Interviewer: The target is membrane-associated Zn-dependent protease 1 from Plesiomonas: MANKISLGVITSLFLFSSSVHAEQSLHLLFHMGVGLNGEFYIGGTLENKGETDVYAGFIVVTPFDKNCHPKNPLFLPISEPIKSGYKQEFRIPVEGELYAYEISALHAMDSLSRKIAVIDDTAIIMKGKKNKHIQRCLQARKNN

The starting minibinder has 64 residues: MSDEYRIYFRDDGTIAIVDKDGKLKVIGEEYYDPDEKEHIKAFLRSIGYEATDEEDNVLRVRKL

Predicted structure:
Amino acid sequence: MANKISLGVITSLFLFSSSVHAEQSLHLLFHMGVGLNGEFYIGGTLENKGETDVYAGFIVVTPFDKNCHPKNPLFLPISEPIKSGYKQEFRIPVEGELYAYEISALHAMDSLSRKIAVIDDTAIIMKGKKNKHIQRCLQARKNN
Amino acid sequence: MSDEYRIYFRDDGTIAIVDKDGKLKVIGEEYYDPDEKEHIKAFLRSIGYEATDEEDNVLRVRKL
Repeated sequence: MANKISLGVITSLFLFSSSVHAEQSLHLLFHMGVGLNGEFYIGGTLENKGETDVYAGFIVVTPFDKNCHPKNPLFLPISEPIKSGYKQEFRIPVEGELYAYEISALHAMDSLSRKIAVIDDTAIIMKGKKNKHIQRCLQARKNN
Repeated sequence: MSDEYRIYFRDDGTIAIVDKDGKLKVIGEEYYDPDEKEHIKAFLRSIGYEATDEEDNVLRVRKL
């Protein structure tokens, strides 16, 4: 009566599993409107700060007339993929005079048609520093 | 046709584009920061204009 018990060493293997959720984000870094020599444009810069390529999407810009009434929205598809870590510039010609505008929509998808989050970095800056021309135009529209 | 413009970055956060006759062509407001000038230069180049620094708050713009 005596079993020799081999003491197995229980080795607790602590696997450090870093569950990093890959951030899928397209950032709007900059946008501006200009009128030069009677030609009007809205342009800007996008950056794919995510780990997945942006394969499809579109930008909608709503111009405003001198009374701050919205004109027909302008659609611009993302014409080529935006690789992870890359920037893409856009420009949209505007017919007639441009008095104000807003970015009304920005949509992005990956190659599997999964939605990519869009972050307007300019909105944070504008809120903190106040874009006075756009805010005055939008505020006047609310009060009329 | 104007060949030269200036862009002024105003204290109220607006951008003014002025031709040789002083006419204002600002559309949309822009927050001034260091990266903003490089974005503006790139945009203007894409529509056929070159912008160069004249002063901290001024860009000189000419048609390419």

Where do they meet?

Designer: Mainly along the target's strands. The binder's helix lays Ile40 and Phe43 across a hydrophobic patch that includes target Phe30, Met32 and Val34, while a binder loop runs past target Gly33. Binder Tyr5 and Tyr49 meet target Leu36 and Asn37. All structures and binding outcomes here are predictions, with no measurements behind them.

Interviewer: What does p.Val26Phe do in that loop?

Designer: It is expected to enhance affinity, and this design becomes the current lead. Valine has no stable contact, whereas the larger ring reaches target Gly33, Val34, Gly35 and Phe40. The glycines probably leave a flat surface suited to it.

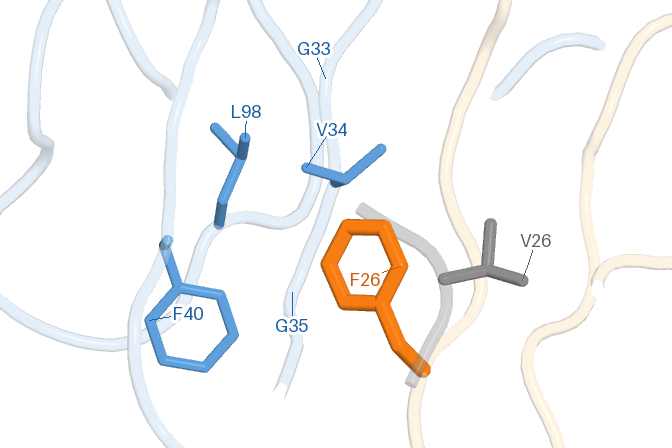
The p.Val26Phe site by target Gly33, Val34 and Phe40, with the old binder overlaid on the new pose: old side chain gray, new orange, target blue. These views use one predicted model apiece and draw its polar contacts as dashes; the text counts only contacts that most of the models share.

Interviewer: And p.Gly28Gln + p.Asp33Arg + p.Ala42Arg?

Designer: That ranks lower than the current lead. Loop Arg33 hydrogen-bonds to the target's Leu29 backbone and helix Arg42 pairs with target Glu89, but Gln28 only grazes the surface, and binder Ile15, Ile17 and Phe26 lose some packing.

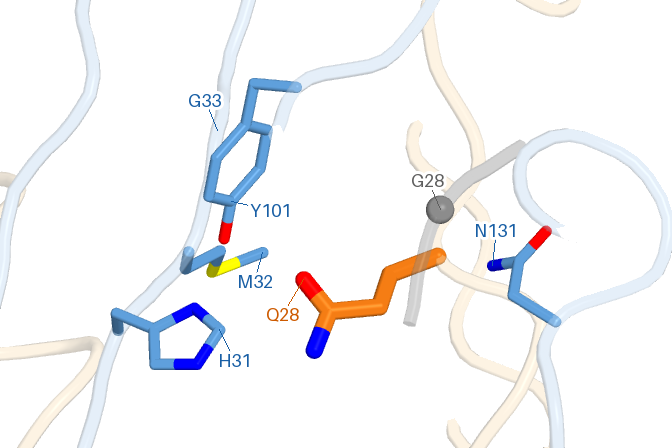
The p.Gly28Gln site near target Gly33 and Tyr101, with the old binder overlaid on the new pose.

Interviewer: What about p.Gly28Gln + p.Asp33Arg + p.Glu54Leu?

Designer: It is predicted to impair binding. Gln28 hydrogen-bonds to target Gly33, but neither Arg33 nor strand residue Leu54 finds a lasting partner. The binder shifts, and its Glu29 loses target Lys132 and His133.

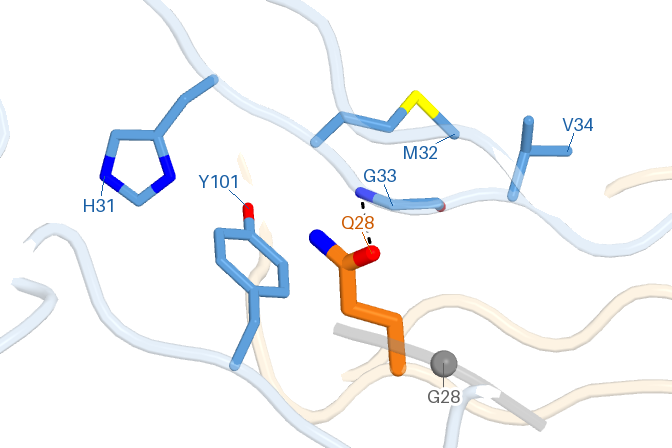
The p.Gly28Gln site with target Met32, Gly33 and Val34.

Interviewer: And p.Ala42Arg alone?

Designer: It is predicted to be tolerated, without gain, so the current lead stays. Arginine forms a salt bridge with target Glu89, which alanine hardly reaches. The cost of shedding water may cancel the attraction.

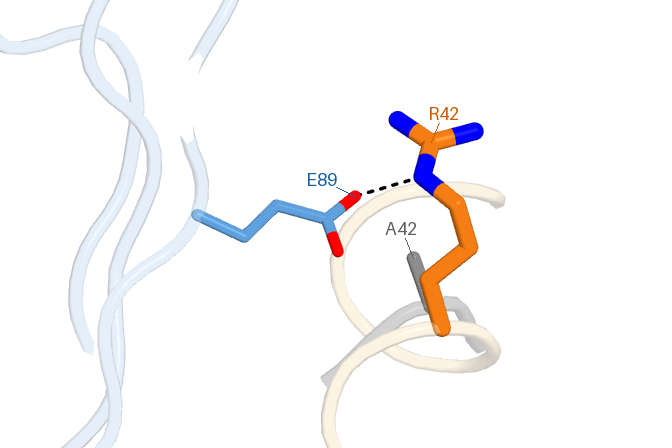
The p.Ala42Arg site with target Glu89.

Interviewer: How does p.Ile17Leu + p.Gly28Gln + p.Glu29Leu fare?

Designer: It ranks higher and becomes the current lead. In a shifted pose, position 29 trades hydrogen bonds for hydrophobic contact with target Phe30 and Met32. Gln28 takes over the backbone bond to target Gly33 and also bonds to target Tyr101, while Phe26 pairs backbones with target Gly35. Strand residue 17 keeps target Leu36. The loop seems better matched to the target strand, though no mutation can be credited alone.

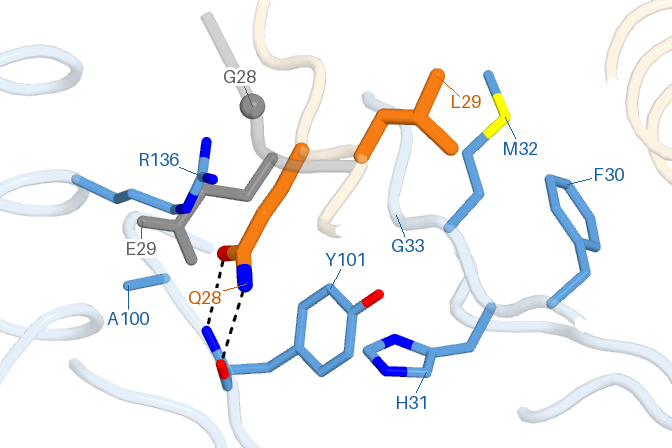
The p.Gly28Gln + p.Glu29Leu sites with target Phe30, Met32, Gly33 and Tyr101.

Interviewer: What happens with p.Phe26Leu?

Designer: It is expected to reduce affinity sharply. Leucine keeps target Gly33 and Val34 but loses Phe40, Leu98, Tyr99, Ala100 and the Gly35 bond. Hydrophobicity apparently cannot replace the ring's breadth.

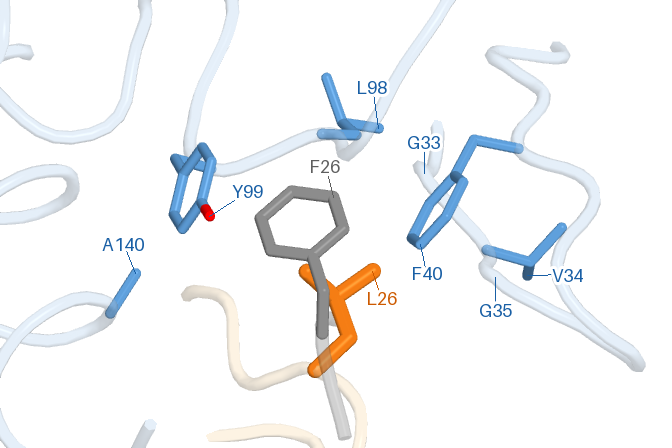
The p.Phe26Leu site with target Val34, Phe40 and Leu98.

Interviewer: And p.Phe26Glu + p.Glu30Lys + p.Phe43Leu?

Designer: That ranks far lower, and no reliable pose emerges. It removes aromatic rings from both loop and helix, and reverses a charge that pairs with target Arg136. Any of these could contribute.

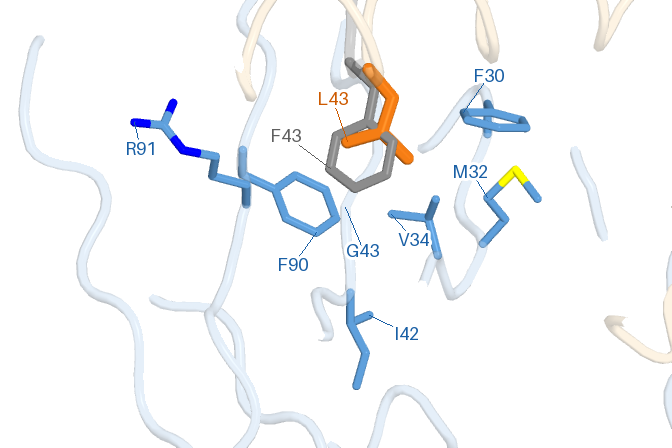
The p.Phe43Leu site with target Met32, Val34 and Ile42.

Interviewer: What about p.Ile47Leu, in the helix?

Designer: It is predicted to be very damaging. Leucine retains target Tyr41 and adds Arg91, but the binder moves, and its Phe26 loses target Val34 and the Gly35 bond. Isoleucine's branching may help seat the helix; the local contacts alone don't explain the drop.

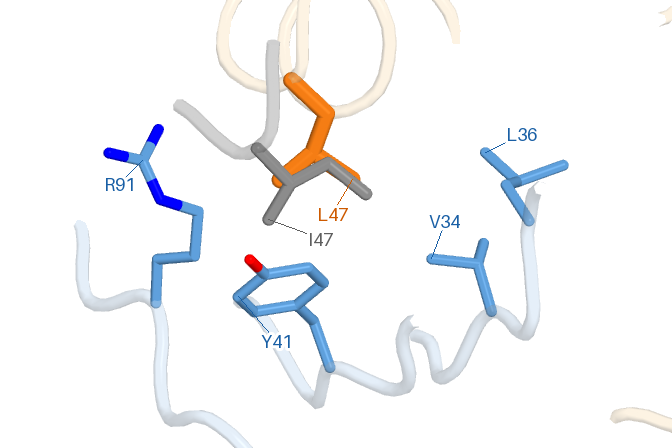
The p.Ile47Leu site with target Tyr41 and Arg91.

Interviewer: And p.Leu17Met + p.Ile27Lys + p.Tyr49Arg?

Designer: This is expected to be a much weaker binder, with no trustworthy placement. In the current lead, Leu17 and Tyr49 touch target Leu36, and Ile27 covers target Met32 and Val34. Charges probably suit those nonpolar surfaces poorly.

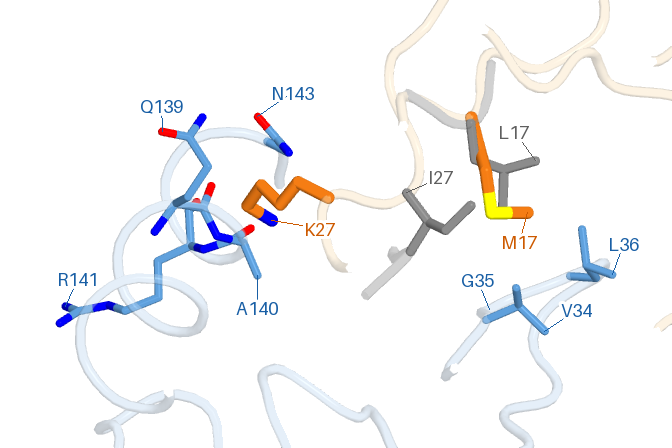
The p.Leu17Met + p.Ile27Lys sites near target Val34 and Leu36, with the variant overlaid on the earlier pose.

Interviewer: How about p.Tyr5Ile + p.Glu30Lys + p.Ile47Gln?

Designer: It ranks far lower, and its pose is uncertain. The original side chains engage target Leu36 and Asn37, Arg136, and Tyr41 respectively, so the cause cannot be isolated.

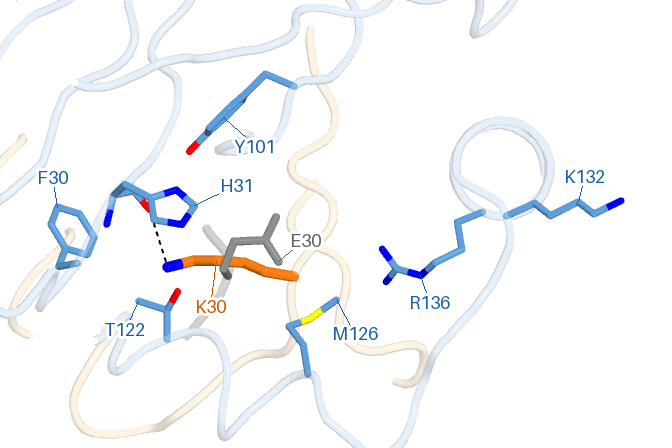
The p.Glu30Lys site with target His31 and Arg136.

Interviewer: And p.Glu30Pro + p.Glu36Gln + p.Ala42Arg?

Designer: The combination is predicted to improve binding and becomes the current lead. Pro30 gives up the salt bridge to target Arg136, keeps His31 and adds Thr122, perhaps also stiffening the loop. Helix Gln36 stays marginal, and Arg42 pairs with target Glu89. Since arginine alone is neutral in an earlier design, the gain may depend on its companions.

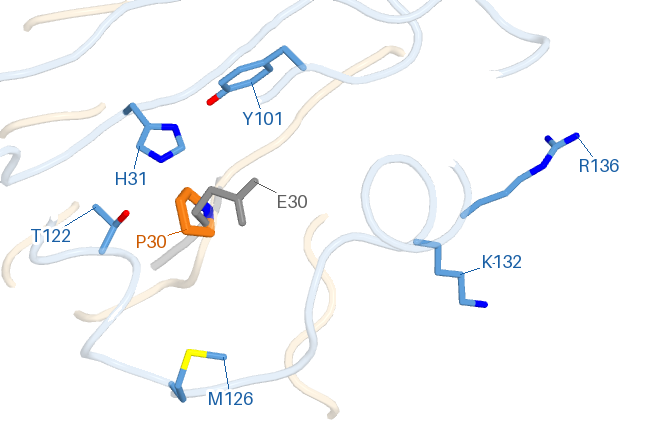
The p.Glu30Pro site with target His31, Thr122 and Arg136.

Interviewer: What does p.Asp12Gly + p.Leu17Glu + p.Phe26Leu do?

Designer: It is expected to reduce affinity greatly. Glu17 loses target Leu36, Leu26 only skims target Gly33, and loop Gly12 adds little. New backbone bonds from binder Lys23 and Lys25 apparently cannot replace the lost packing.

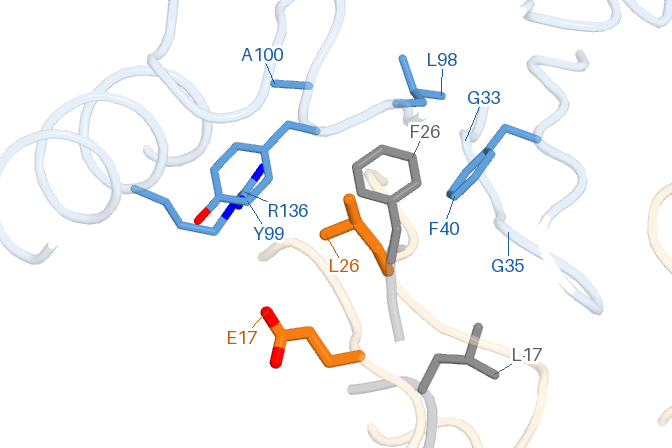
The p.Leu17Glu + p.Phe26Leu sites with target Gly33, Phe40 and Leu98.

Interviewer: And p.Asp12Ser + p.Ile27Asn + p.Ser46Thr?

Designer: That ranks lower. Ser12 has no stable partner, and Thr46 preserves the backbone bond to target Arg91. The likelier cause is polar Asn27, which only brushes target Met32 and Val34 where isoleucine rests against them.

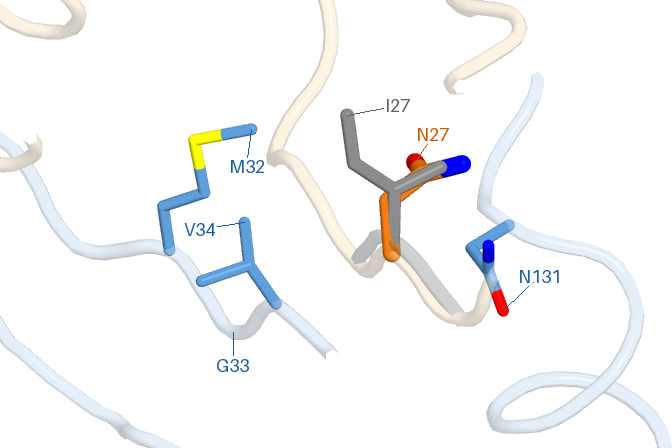
The p.Ile27Asn site with target Met32, Val34 and Asn131.

Interviewer: What about p.Leu29Gln?

Designer: A weaker binder is expected. Glutamine keeps target Met32 but loses Phe30, suggesting that this patch prefers a nonpolar partner.

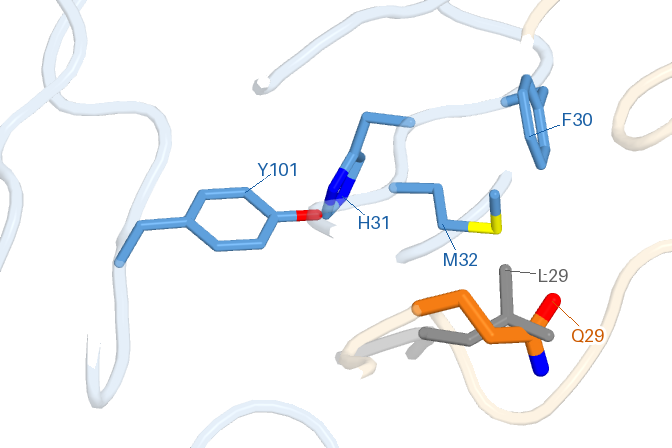
The p.Leu29Gln site with target Phe30 and Met32.

Interviewer: And p.Gly13Asn + p.Phe26Asp + p.Ile27Pro?

Designer: It is predicted to impair binding severely. The pose changes, positions 26 and 27 disengage, and binder residues 28 to 30 lose contacts too. Strand position 13 remains uninvolved. A charge beside a rigid proline plausibly disrupts the loop's fit.

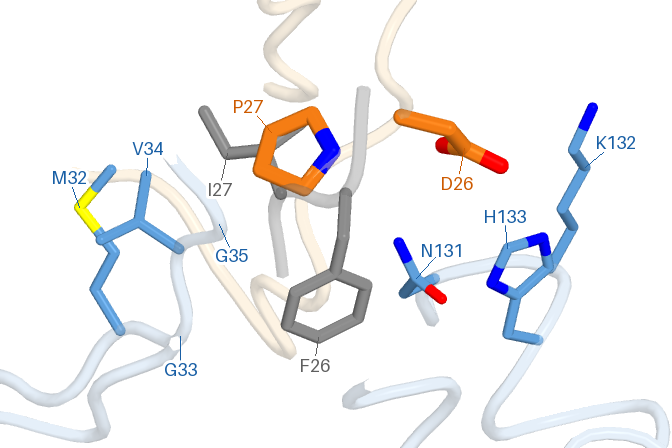
The p.Phe26Asp + p.Ile27Pro sites with target Met32 through Gly35.

Interviewer: How does p.Ser2Glu + p.Leu29Val + p.Ser46Asn fare?

Designer: It ranks lower. Val29 still meets target Phe30 and Met32, Asn46 still bonds to target Arg91, and position 2 loses only a faint contact. Binder Tyr31 and His39 lose some packing, but the contacts offer no clear cause.

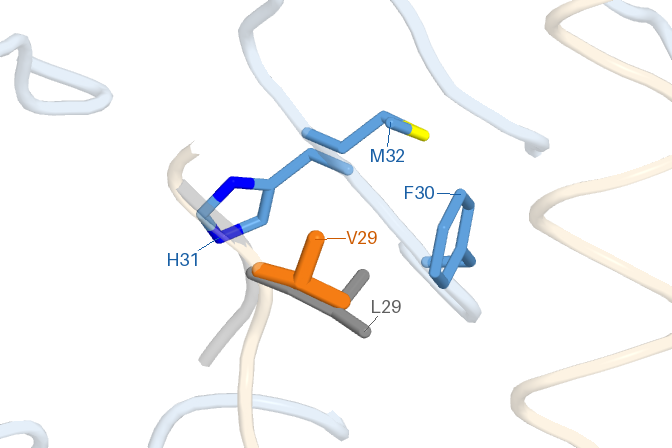
The p.Leu29Val site with target Phe30, His31 and Met32.

Interviewer: And p.Ile7Met + p.Gln28Trp + p.Tyr31Val?

Designer: That is predicted to be highly damaging. Trp28 leans on target Arg136 and loses the bonds to Gly33 and Tyr101. Val31 largely forfeits tyrosine's contacts with target Thr122, Ile125 and Lys127, while strand residue 7 stays peripheral. Binder Phe26 also loosens, suggesting a disturbance along the loop.

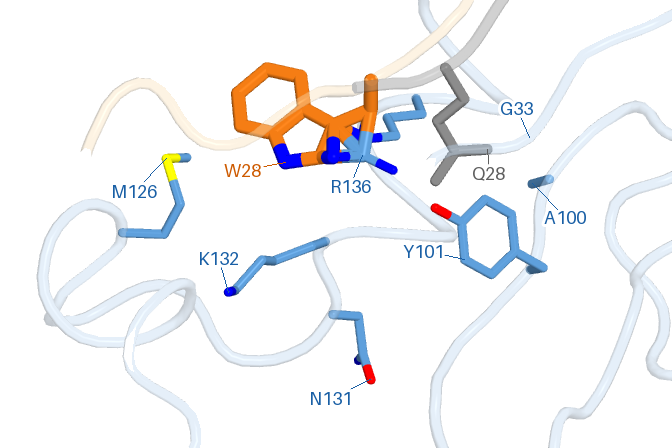
The p.Gln28Trp site with target Gly33, Tyr101 and Arg136.

Interviewer: Which design ranks highest overall?

Designer: The one carrying p.Ile17Leu + p.Val26Phe + p.Gly28Gln + p.Glu29Leu + p.Glu30Pro + p.Glu36Gln + p.Ala42Arg. It is expected to be a far stronger binder than the start, and its interface is confidently modelled.

Its sequence is: MSDEYRIYFRDDGTIALVDKDGKLKFIQLPYYDPDQKEHIKRFLRSIGYEATDEEDNVLRVRKL

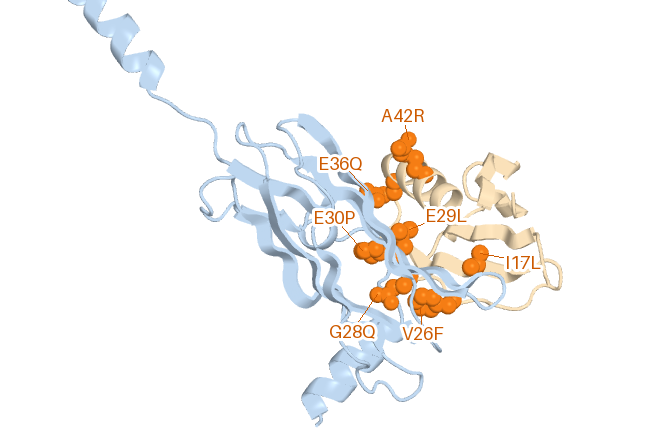
The final complex, with the target pale blue, the binder pale orange and the changed side chains as orange spheres.

Interviewer: So what does this target want from a binder?

Designer: The predictions favor a loop that pairs its backbone with target Gly33 and Gly35 and covers the nonpolar surface around them. On the binder, that means an aromatic ring at 26, hydrophobic Ile27 and Leu29, and hydrogen-bonding Gln28, which appears in an improvement only alongside Leu17 and Leu29. Pro30 and Tyr31 extend the contact to target Thr122.

In the binder's helix, Ile40, Phe43 and Ile47 cover target Phe30, Met32, Val34 and Tyr41, while strand residues Tyr5, Leu17 and Tyr49 surround target Leu36.

The predictions disfavor shrinking binder Phe26, changing the branching of Ile47, and placing polar or charged side chains on the hydrophobic contacts. An added salt bridge to target Glu89 brings no predicted gain by itself.